# A helical minibinder on the surface of YecD

The binder in this study covers a patch of YecD, a bacterial protein of the isochorismatase family. The patch consists of a short helix bearing proline, leucine, isoleucine and alanine, the loops at either end, and part of a neighbouring helix. Several arginines lie along one side.

Target sequence: MKSALLVIDVQEGLFTPPPADAGAVVERINRLSAGARKAGAPVIFIQHQTAHQELPHGSDAWRLHAGLQVEEGDHRVEKTTPDSFLRTRLGPLLIANGVSRLVICGYSTEFCVDTTTRRAAGLGYPVTLAADAHTSHDKPHASGRQIREHHNATLSNIESFGVAINALPTADVRF

Starting binder, 77 residues: MDEIALFLEYAEAEIDAARARGDLEGAREFAENFLRFKAEFEALERDEDATEEELRELYARYFNEFERLVEERRRAQ

Predicted structure:
């Protein structure tokens, strides 16, 4: 069973200002990517882009967060929706690499991480959500940490996809 | 999962982008690559001697060729 790591939307513009626990989350993502590479699991960085506004392709805001460890063999996938699969190269890339399960981390917990996790499970991928390696900004109704904790509990409790979604701390994630 | 459907979804996005920038030749090349892929992949799926690894390798070959075509057309812009 071959895993891949998805690192969703960890981009300069989205981390300025920093979301909850940004420094610790980036560090944990680097531990995940190092573990993935050691095990021969593909590392895939997903970059959200907008046509005209905050994240135009090639802009400084669009670039991967400078704190991320990126290696030559890593993959990049560009997207324009919260669903990392929709109209992107992600699905074919995973199939071509023989990937059968996913580890997911990144930003934002309640938007692109949530949407991609549910889409992946719907496509038949078992998912390990790295429970302490995804984040969001504080909102008027909930802190970024509360949002993270809520989604860890909610996503891992969905039983009807036919594959499991588990939420595990980075230290417990295996490739 | 439907491997052909995921490739089609990606291919259609690239065809639409090529048409939007006026690159009708690129759009045709993308469509032709996908149609050859689909025909060969379906034929291999029906082959009783085909292995899962052979299916994956065929898939990877067409995906890599498609990626090469996309990059080629982008440079021409």
């Amino acid at each position: 069973m071959k895993s891949a790591l998805l690192v969703i939307d960890v981009q300069e513009g989205l981390f300025t200002p920093p979301p909850a626990d940004a420094g610790a989350v980036v560090e944990r993502i680097n531990r995940l990517s190092a573990g993935a590479r050691k095990a021969g699991a593909p590392v895939i960085f997903i970059q959200h882009q907008t046509a005209h506004q905050e994240l135009p392709h090639g802009s400084d805001a669009w670039r991967l967060h400078a704190g991320l460890q990126v290696e030559e063999g890593d993959h990049r996938v560009e997207k324009t929706t919260p669903d990392s699969f929709l109209r992107t190269r992600l699905g074919p890339l995973l199939i071509a690499n023989g990937v059968s399960r996913l580890v997911i981390c990144g930003y934002s917990t309640e938007f692109c991480v949530d949407t991609t996790t549910r889409r992946a499970a719907g496509l038949g991928y078992p998912v390990t959500l790295a429970a302490d390696a995804h984040t969001s900004h504080d909102k008027p109704h909930a802190s970024g940490r509360q949002i993270r904790e809520h989604h860890n509990a909610t996503l891992s409790n969905i039983e009807s996809f036919g594959v499991a979604i588990n939420a595990l701390p980075t230290a417990d994630v295996r490739f | 999962m439907d491997e052909i459907a995921l490739f089609l979804e990606y291919a259609e996005a690239e065809i639409d982008a090529a048409r939007a920038r006026g690159d009708l030749e690129g759009a045709r090349e993308f469509a032709e690559n996908f149609l050859r892929f689909k025909a060969e992949f379906e034929a291999l799926e029906r082959d009783e001697d085909a292995t899962e690894e052979e299916l994956r390798e065929l898939y990877a070959r067409y995906f890599n060729e498609f990626e090469r075509l996309v990059e080629e057309r982008r440079r021409a812009q």

Every structure and binding effect described here is computed, not measured.

The binder uses its first and third helices. From the first, L6 and Y10 lie against the target's G91 and P92 respectively, while E9 reaches the target's R87 and R119. From the third, Y59, A60 and F63 cover the target's helix from P92 to A96, flanked by R56 and E67. Each mutant is built on the running best, initially this design, and compared with it.

## M to T at position 1, E to D at 3, E to L at 9, E to Y at 67

Predicted binding after these four changes is far weaker. The binder's M1 and E3 both rest on the target's I95. Its E9 hydrogen-bonds to the target's R87 backbone and forms a salt bridge with R119, and its E67 pairs with the target's R89. None of the replacements makes a lasting contact, and the binder shifts to another pose. No single change can be blamed, and the starting design stays.

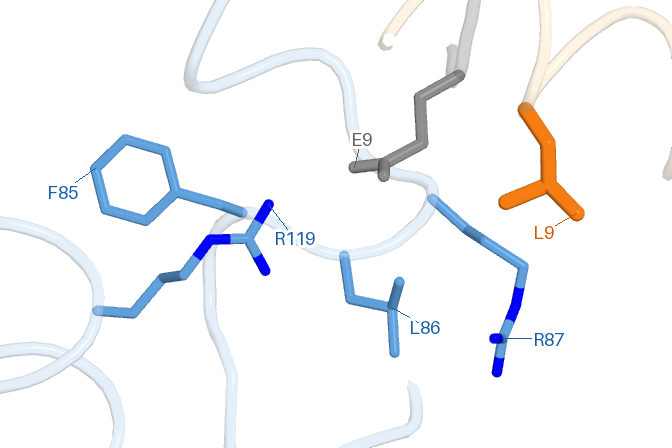
E to L at binder position 9, with the old side chain gray, the new one orange, and the target's F85, L86, R87 and R119 blue. Each close-up shows one of several predicted models, with close polar atoms joined by dashes; the text follows the consensus of the predictions, so the two can differ.

## E to R at position 3, Y to F at 10, A to Q at 13, R to F at 56

This set severely compromises predicted affinity and is dropped. The binder's R3, F10 and Q13 keep the partners of the residues they replace. However, its R56 hydrogen-bonds to the target's A96 backbone and lies against G98, whereas F56 only grazes I95. Losing that bond may matter, as may removing the tyrosine hydroxyl or crowding position 13, but the effects cannot be separated.

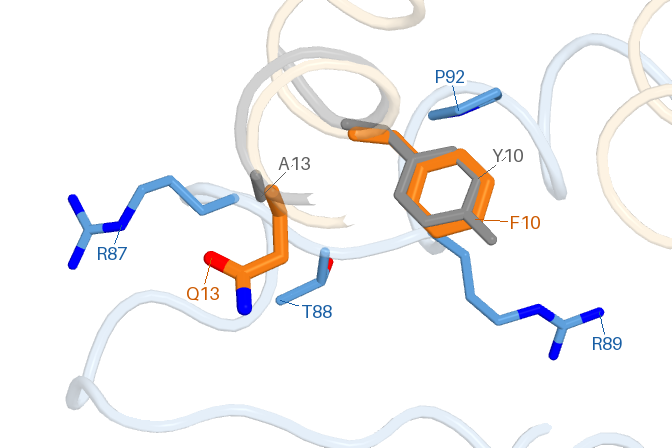
Y to F at position 10 and A to Q at 13, beside the target's R87, T88, R89 and P92.

## E to Y at position 3

This mutant has higher predicted affinity than the running best and replaces it. Both side chains, near the start of the binder's first helix, touch the target's I95. With the partner unchanged, a plausible inference is that an aromatic ring covers the greasy isoleucine better than a carboxylate, which prefers water.

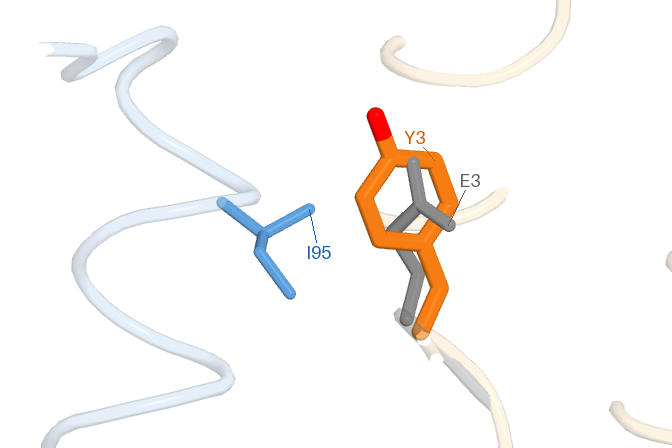
E to Y at position 3, beside the target's I95.

## Y to N at position 10

Once asparagine is in the sequence, affinity is expected to be far lower. The binder's Y10 spreads over the target's T88, R89 and P92, where the loop enters the helix. The mutant yields no reliable pose, so its contacts are unknown. Asparagine is probably too small and polar to replace a ring lying against proline. Tyrosine stays.

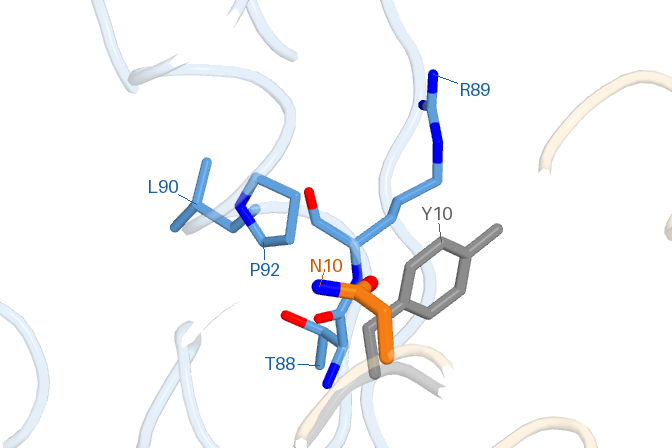
Y to N at position 10, laid onto the earlier pose with the target's T88, R89, L90 and P92.

## F to R at position 63

Should this change be adopted, the target is predicted to be held about as tightly. The binder's F63 sits on the target's P92, L93 and A96, while R63 finds no stable partner and the pose changes. The contacts do not explain the tie, and a result in another pose says little about whether arginine suits the original site. Phenylalanine is retained.

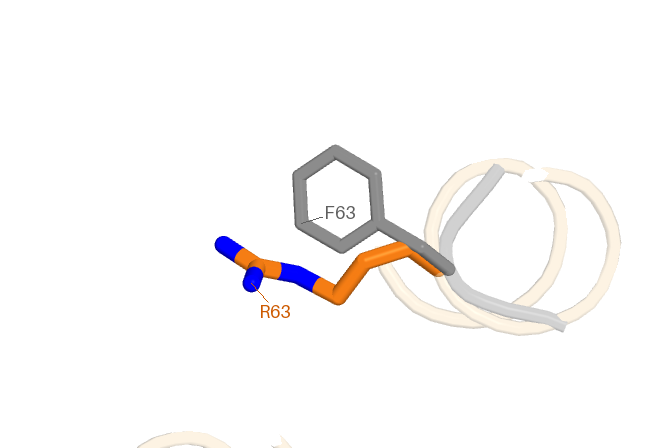
F to R at position 63, with the old binder laid onto the new pose and no target residue near enough to draw.

## Y to E at position 10

Modelled binding after this change is much weaker, again without a trustworthy pose. Glutamate might seem a partner for the target's R89, but it gives up the ring that covers T88, R89 and P92. The likely cost is lost packing and a charge placed against nonpolar surface. The change is discarded.

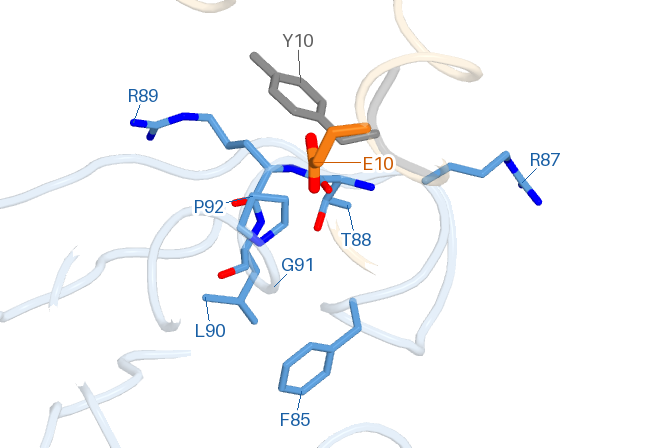
Y to E at position 10, laid onto the earlier pose with target residues including T88, R89 and P92.

## E to A at position 9

The mutation compromises predicted affinity and is not kept. In the running best, the binder's E9 touches the target's L86, hydrogen-bonds to the R87 backbone and pairs with R119. Alanine keeps none of this, and the binder's L6 also slips off the target's G91. The polar side chain appears to help seat the first helix, though this mutant cannot show which interaction matters most.

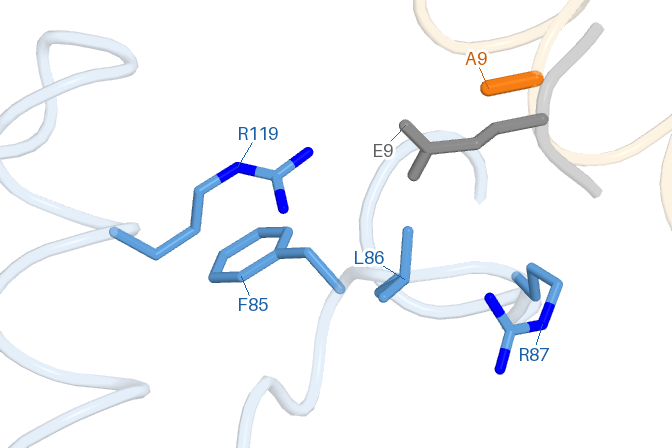
E to A at position 9, near the target's F85, L86, R87 and R119.

## E to R at position 9, F to L at 63, E to Q at 67, R to Q at 74

Predicted affinity for this mutant falls far below the running best, which stands. No dependable pose emerges. The changes remove the binder's acids facing the target's R119 and R89 and shrink the side chain over P92, L93 and A96; the binder's R74 has no regular contact to lose. Repulsion between the new R9 and the target's arginines is one possible cause among several.

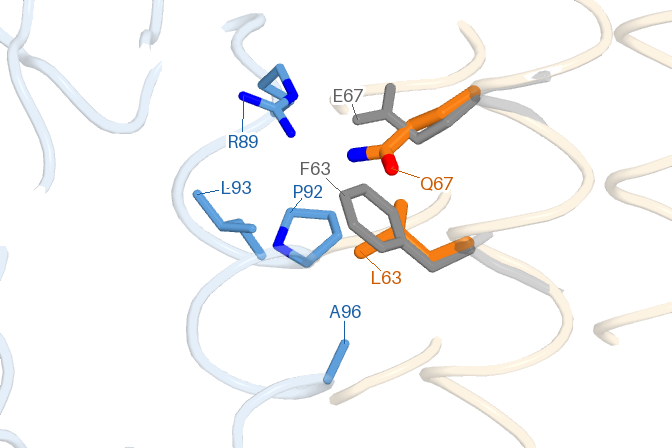
F to L at position 63 and E to Q at 67, laid onto the earlier pose with the target's R89, P92, L93 and A96.

## Y to W at position 10

With tryptophan in place, affinity is predicted to be lower. It touches the target's T88, R89 and P92 just as tyrosine does, so the contacts alone do not explain the loss. The decline is milder than with asparagine or glutamate, suggesting that the site favors a ring and fits tyrosine's shape or hydroxyl better. Tyrosine remains.

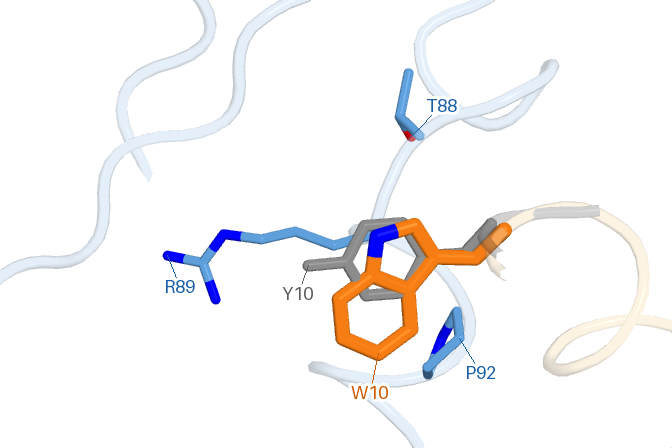
Y to W at position 10, against the target's T88, R89 and P92.

## E to D at position 9

If aspartate is adopted, the target is expected to be held more tightly, and this mutant becomes the running best. The shorter acid gives up the target's L86 and the R119 salt bridge, but keeps the hydrogen bond to the R87 backbone and now rests against that residue. Read alongside alanine, this suggests that the backbone bond is the valuable interaction. Aspartate may make it at less cost in side-chain flexibility.

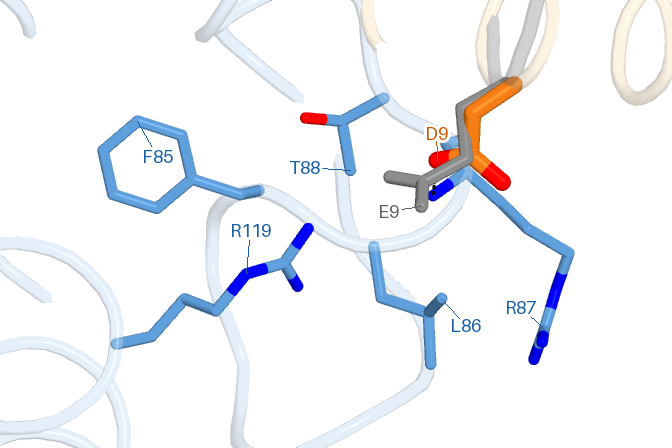
E to D at position 9, near the target's L86, R87, T88 and R119.

## Y to K at position 3, E to D at 12, L to E at 24, E to K at 57

Computed binding after these changes is stronger, and all four are carried forward. The binder's K3 still lies on the target's I95, presumably through its hydrocarbon stem. Its D12 brushes the target's R87, while positions 24 and 57 remain out of contact. Elsewhere, the binder's D16 gains a salt bridge with the target's R87, and its R56 settles against G98. These indirect gains may contribute, but no one change earns the credit.

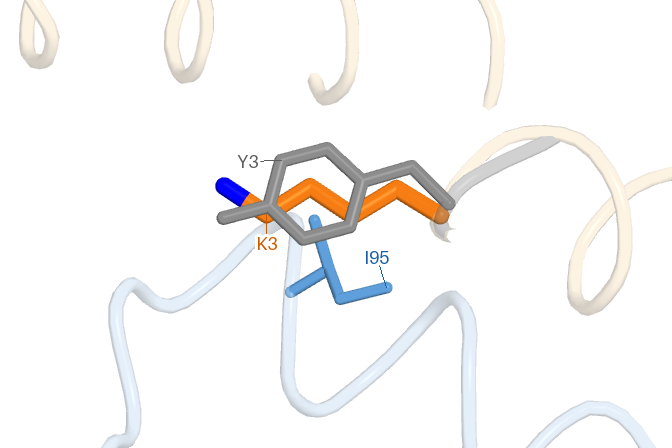
Y to K at position 3, beside the target's I95.

## L to Y at position 6, D to E at 12, A to G at 60, F to L at 63

Together these changes reduce predicted affinity, and they are set aside. The binder's Y6 adds the target's P92 to its partners, and E12 still only skims R87. On the third helix, G60 scarcely reaches the target's A96, and L63 keeps only P92, where phenylalanine also covers R89, L93 and A96. The binder's R56 leaves the target's G98. New contacts from its Y59 to A96 and its R74 to the target's E78 apparently do not compensate. Thinner packing and glycine's poor helix propensity are plausible causes.

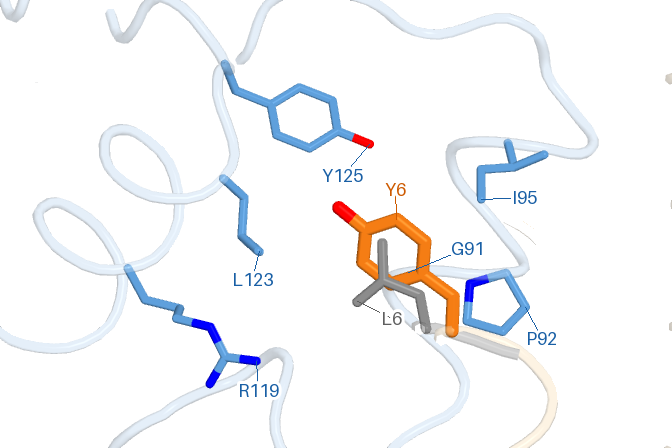
L to Y at position 6, among the target's G91, P92, I95, R119, L123 and Y125.

## L to I at position 6

This mutant's predicted affinity is similar to that of the running best, so leucine stays. Both isomers touch the target's G91 and I95, and isoleucine trades L123 for P92. The exchange of one nonpolar partner for another seems roughly even.

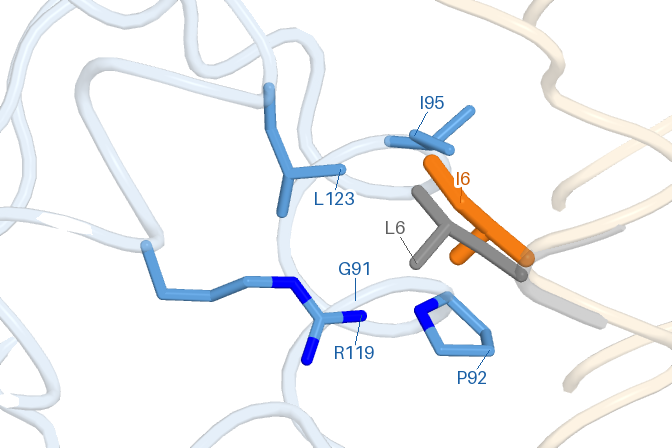
L to I at position 6, near the target's G91, P92, I95, R119 and L123.

## M to F at position 1, K to E at 3, R to N at 56, F to M at 63

Once these changes are present, affinity is expected to be far lower, and none is kept. The binder's F1 leaves the target's I95 and L123, keeping Y125 and reaching S100, while E3 stays on I95. Its N56 loses the A96 backbone bond and the G98 contact, and its M63 holds P92 and A96 but loses R89 and L93. Although the binder's Y59 gains the target's A96, its D16 no longer pairs with R87. The damage may be spread across both helices.

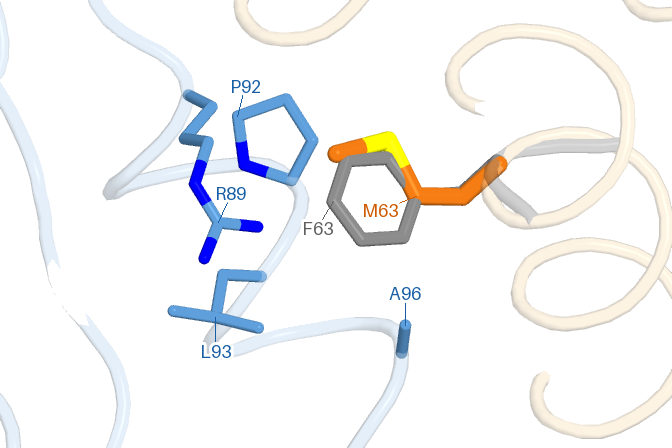
F to M at position 63, against the target's R89, P92, L93 and A96.

## D to N at position 12

Should asparagine be adopted, the predicted hold on the target is about equally tight. The binder's faint contact from position 12 to the target's R87 disappears, as does the salt bridge from its D16. Neither therefore seems essential, which cautions against crediting that bridge for the earlier gain. Aspartate stays.

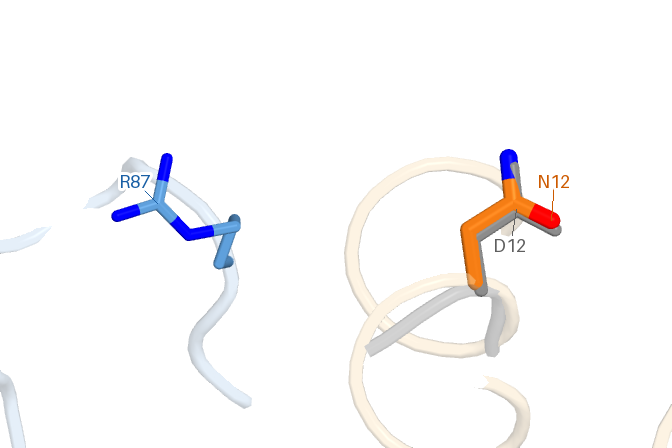
D to N at position 12, beside the target's R87.

## The final design

The best design overall carries K3, D9, D12, E24 and K57. It is predicted to bind far more strongly than the start, with a confidently modelled interface.

Final sequence: MDKIALFLDYADAEIDAARARGDEEGAREFAENFLRFKAEFEALERDEDATEEELRKLYARYFNEFERLVEERRRAQ

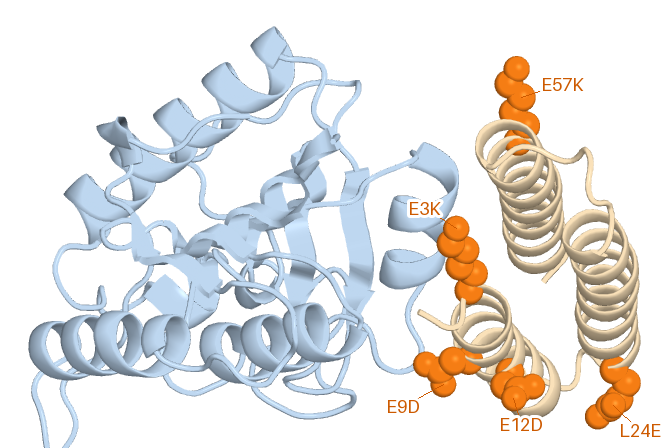
The final complex, with the target pale blue, the binder pale orange and the side chains that differ from the start as orange spheres.

## What this target wants from a binder

The predictions favor tyrosine at binder position 10, over the target's T88, R89 and P92, and a short acid at position 9 that bonds to the R87 backbone. Reaching the target's R119 appears unnecessary. Position 6 accepts leucine or isoleucine. At position 3, against the target's I95, tyrosine outperforms glutamate, and lysine serves in the best combination.

The favored design also keeps M1 on the target's I95, L123 and Y125, R56 bonded to the A96 backbone, Y59, A60 and F63 over the target's helix, and E67 paired with R89. Support here is less direct: Y59 is never varied, and the others are mostly changed in groups.

The predictions argue against asparagine, glutamate or tryptophan at position 10, alanine at position 9, and combinations that thin the third helix's packing or remove its backbone bond. They favor well-fitted nonpolar cover and hydrogen bonds to the target's backbone over simply adding salt bridges.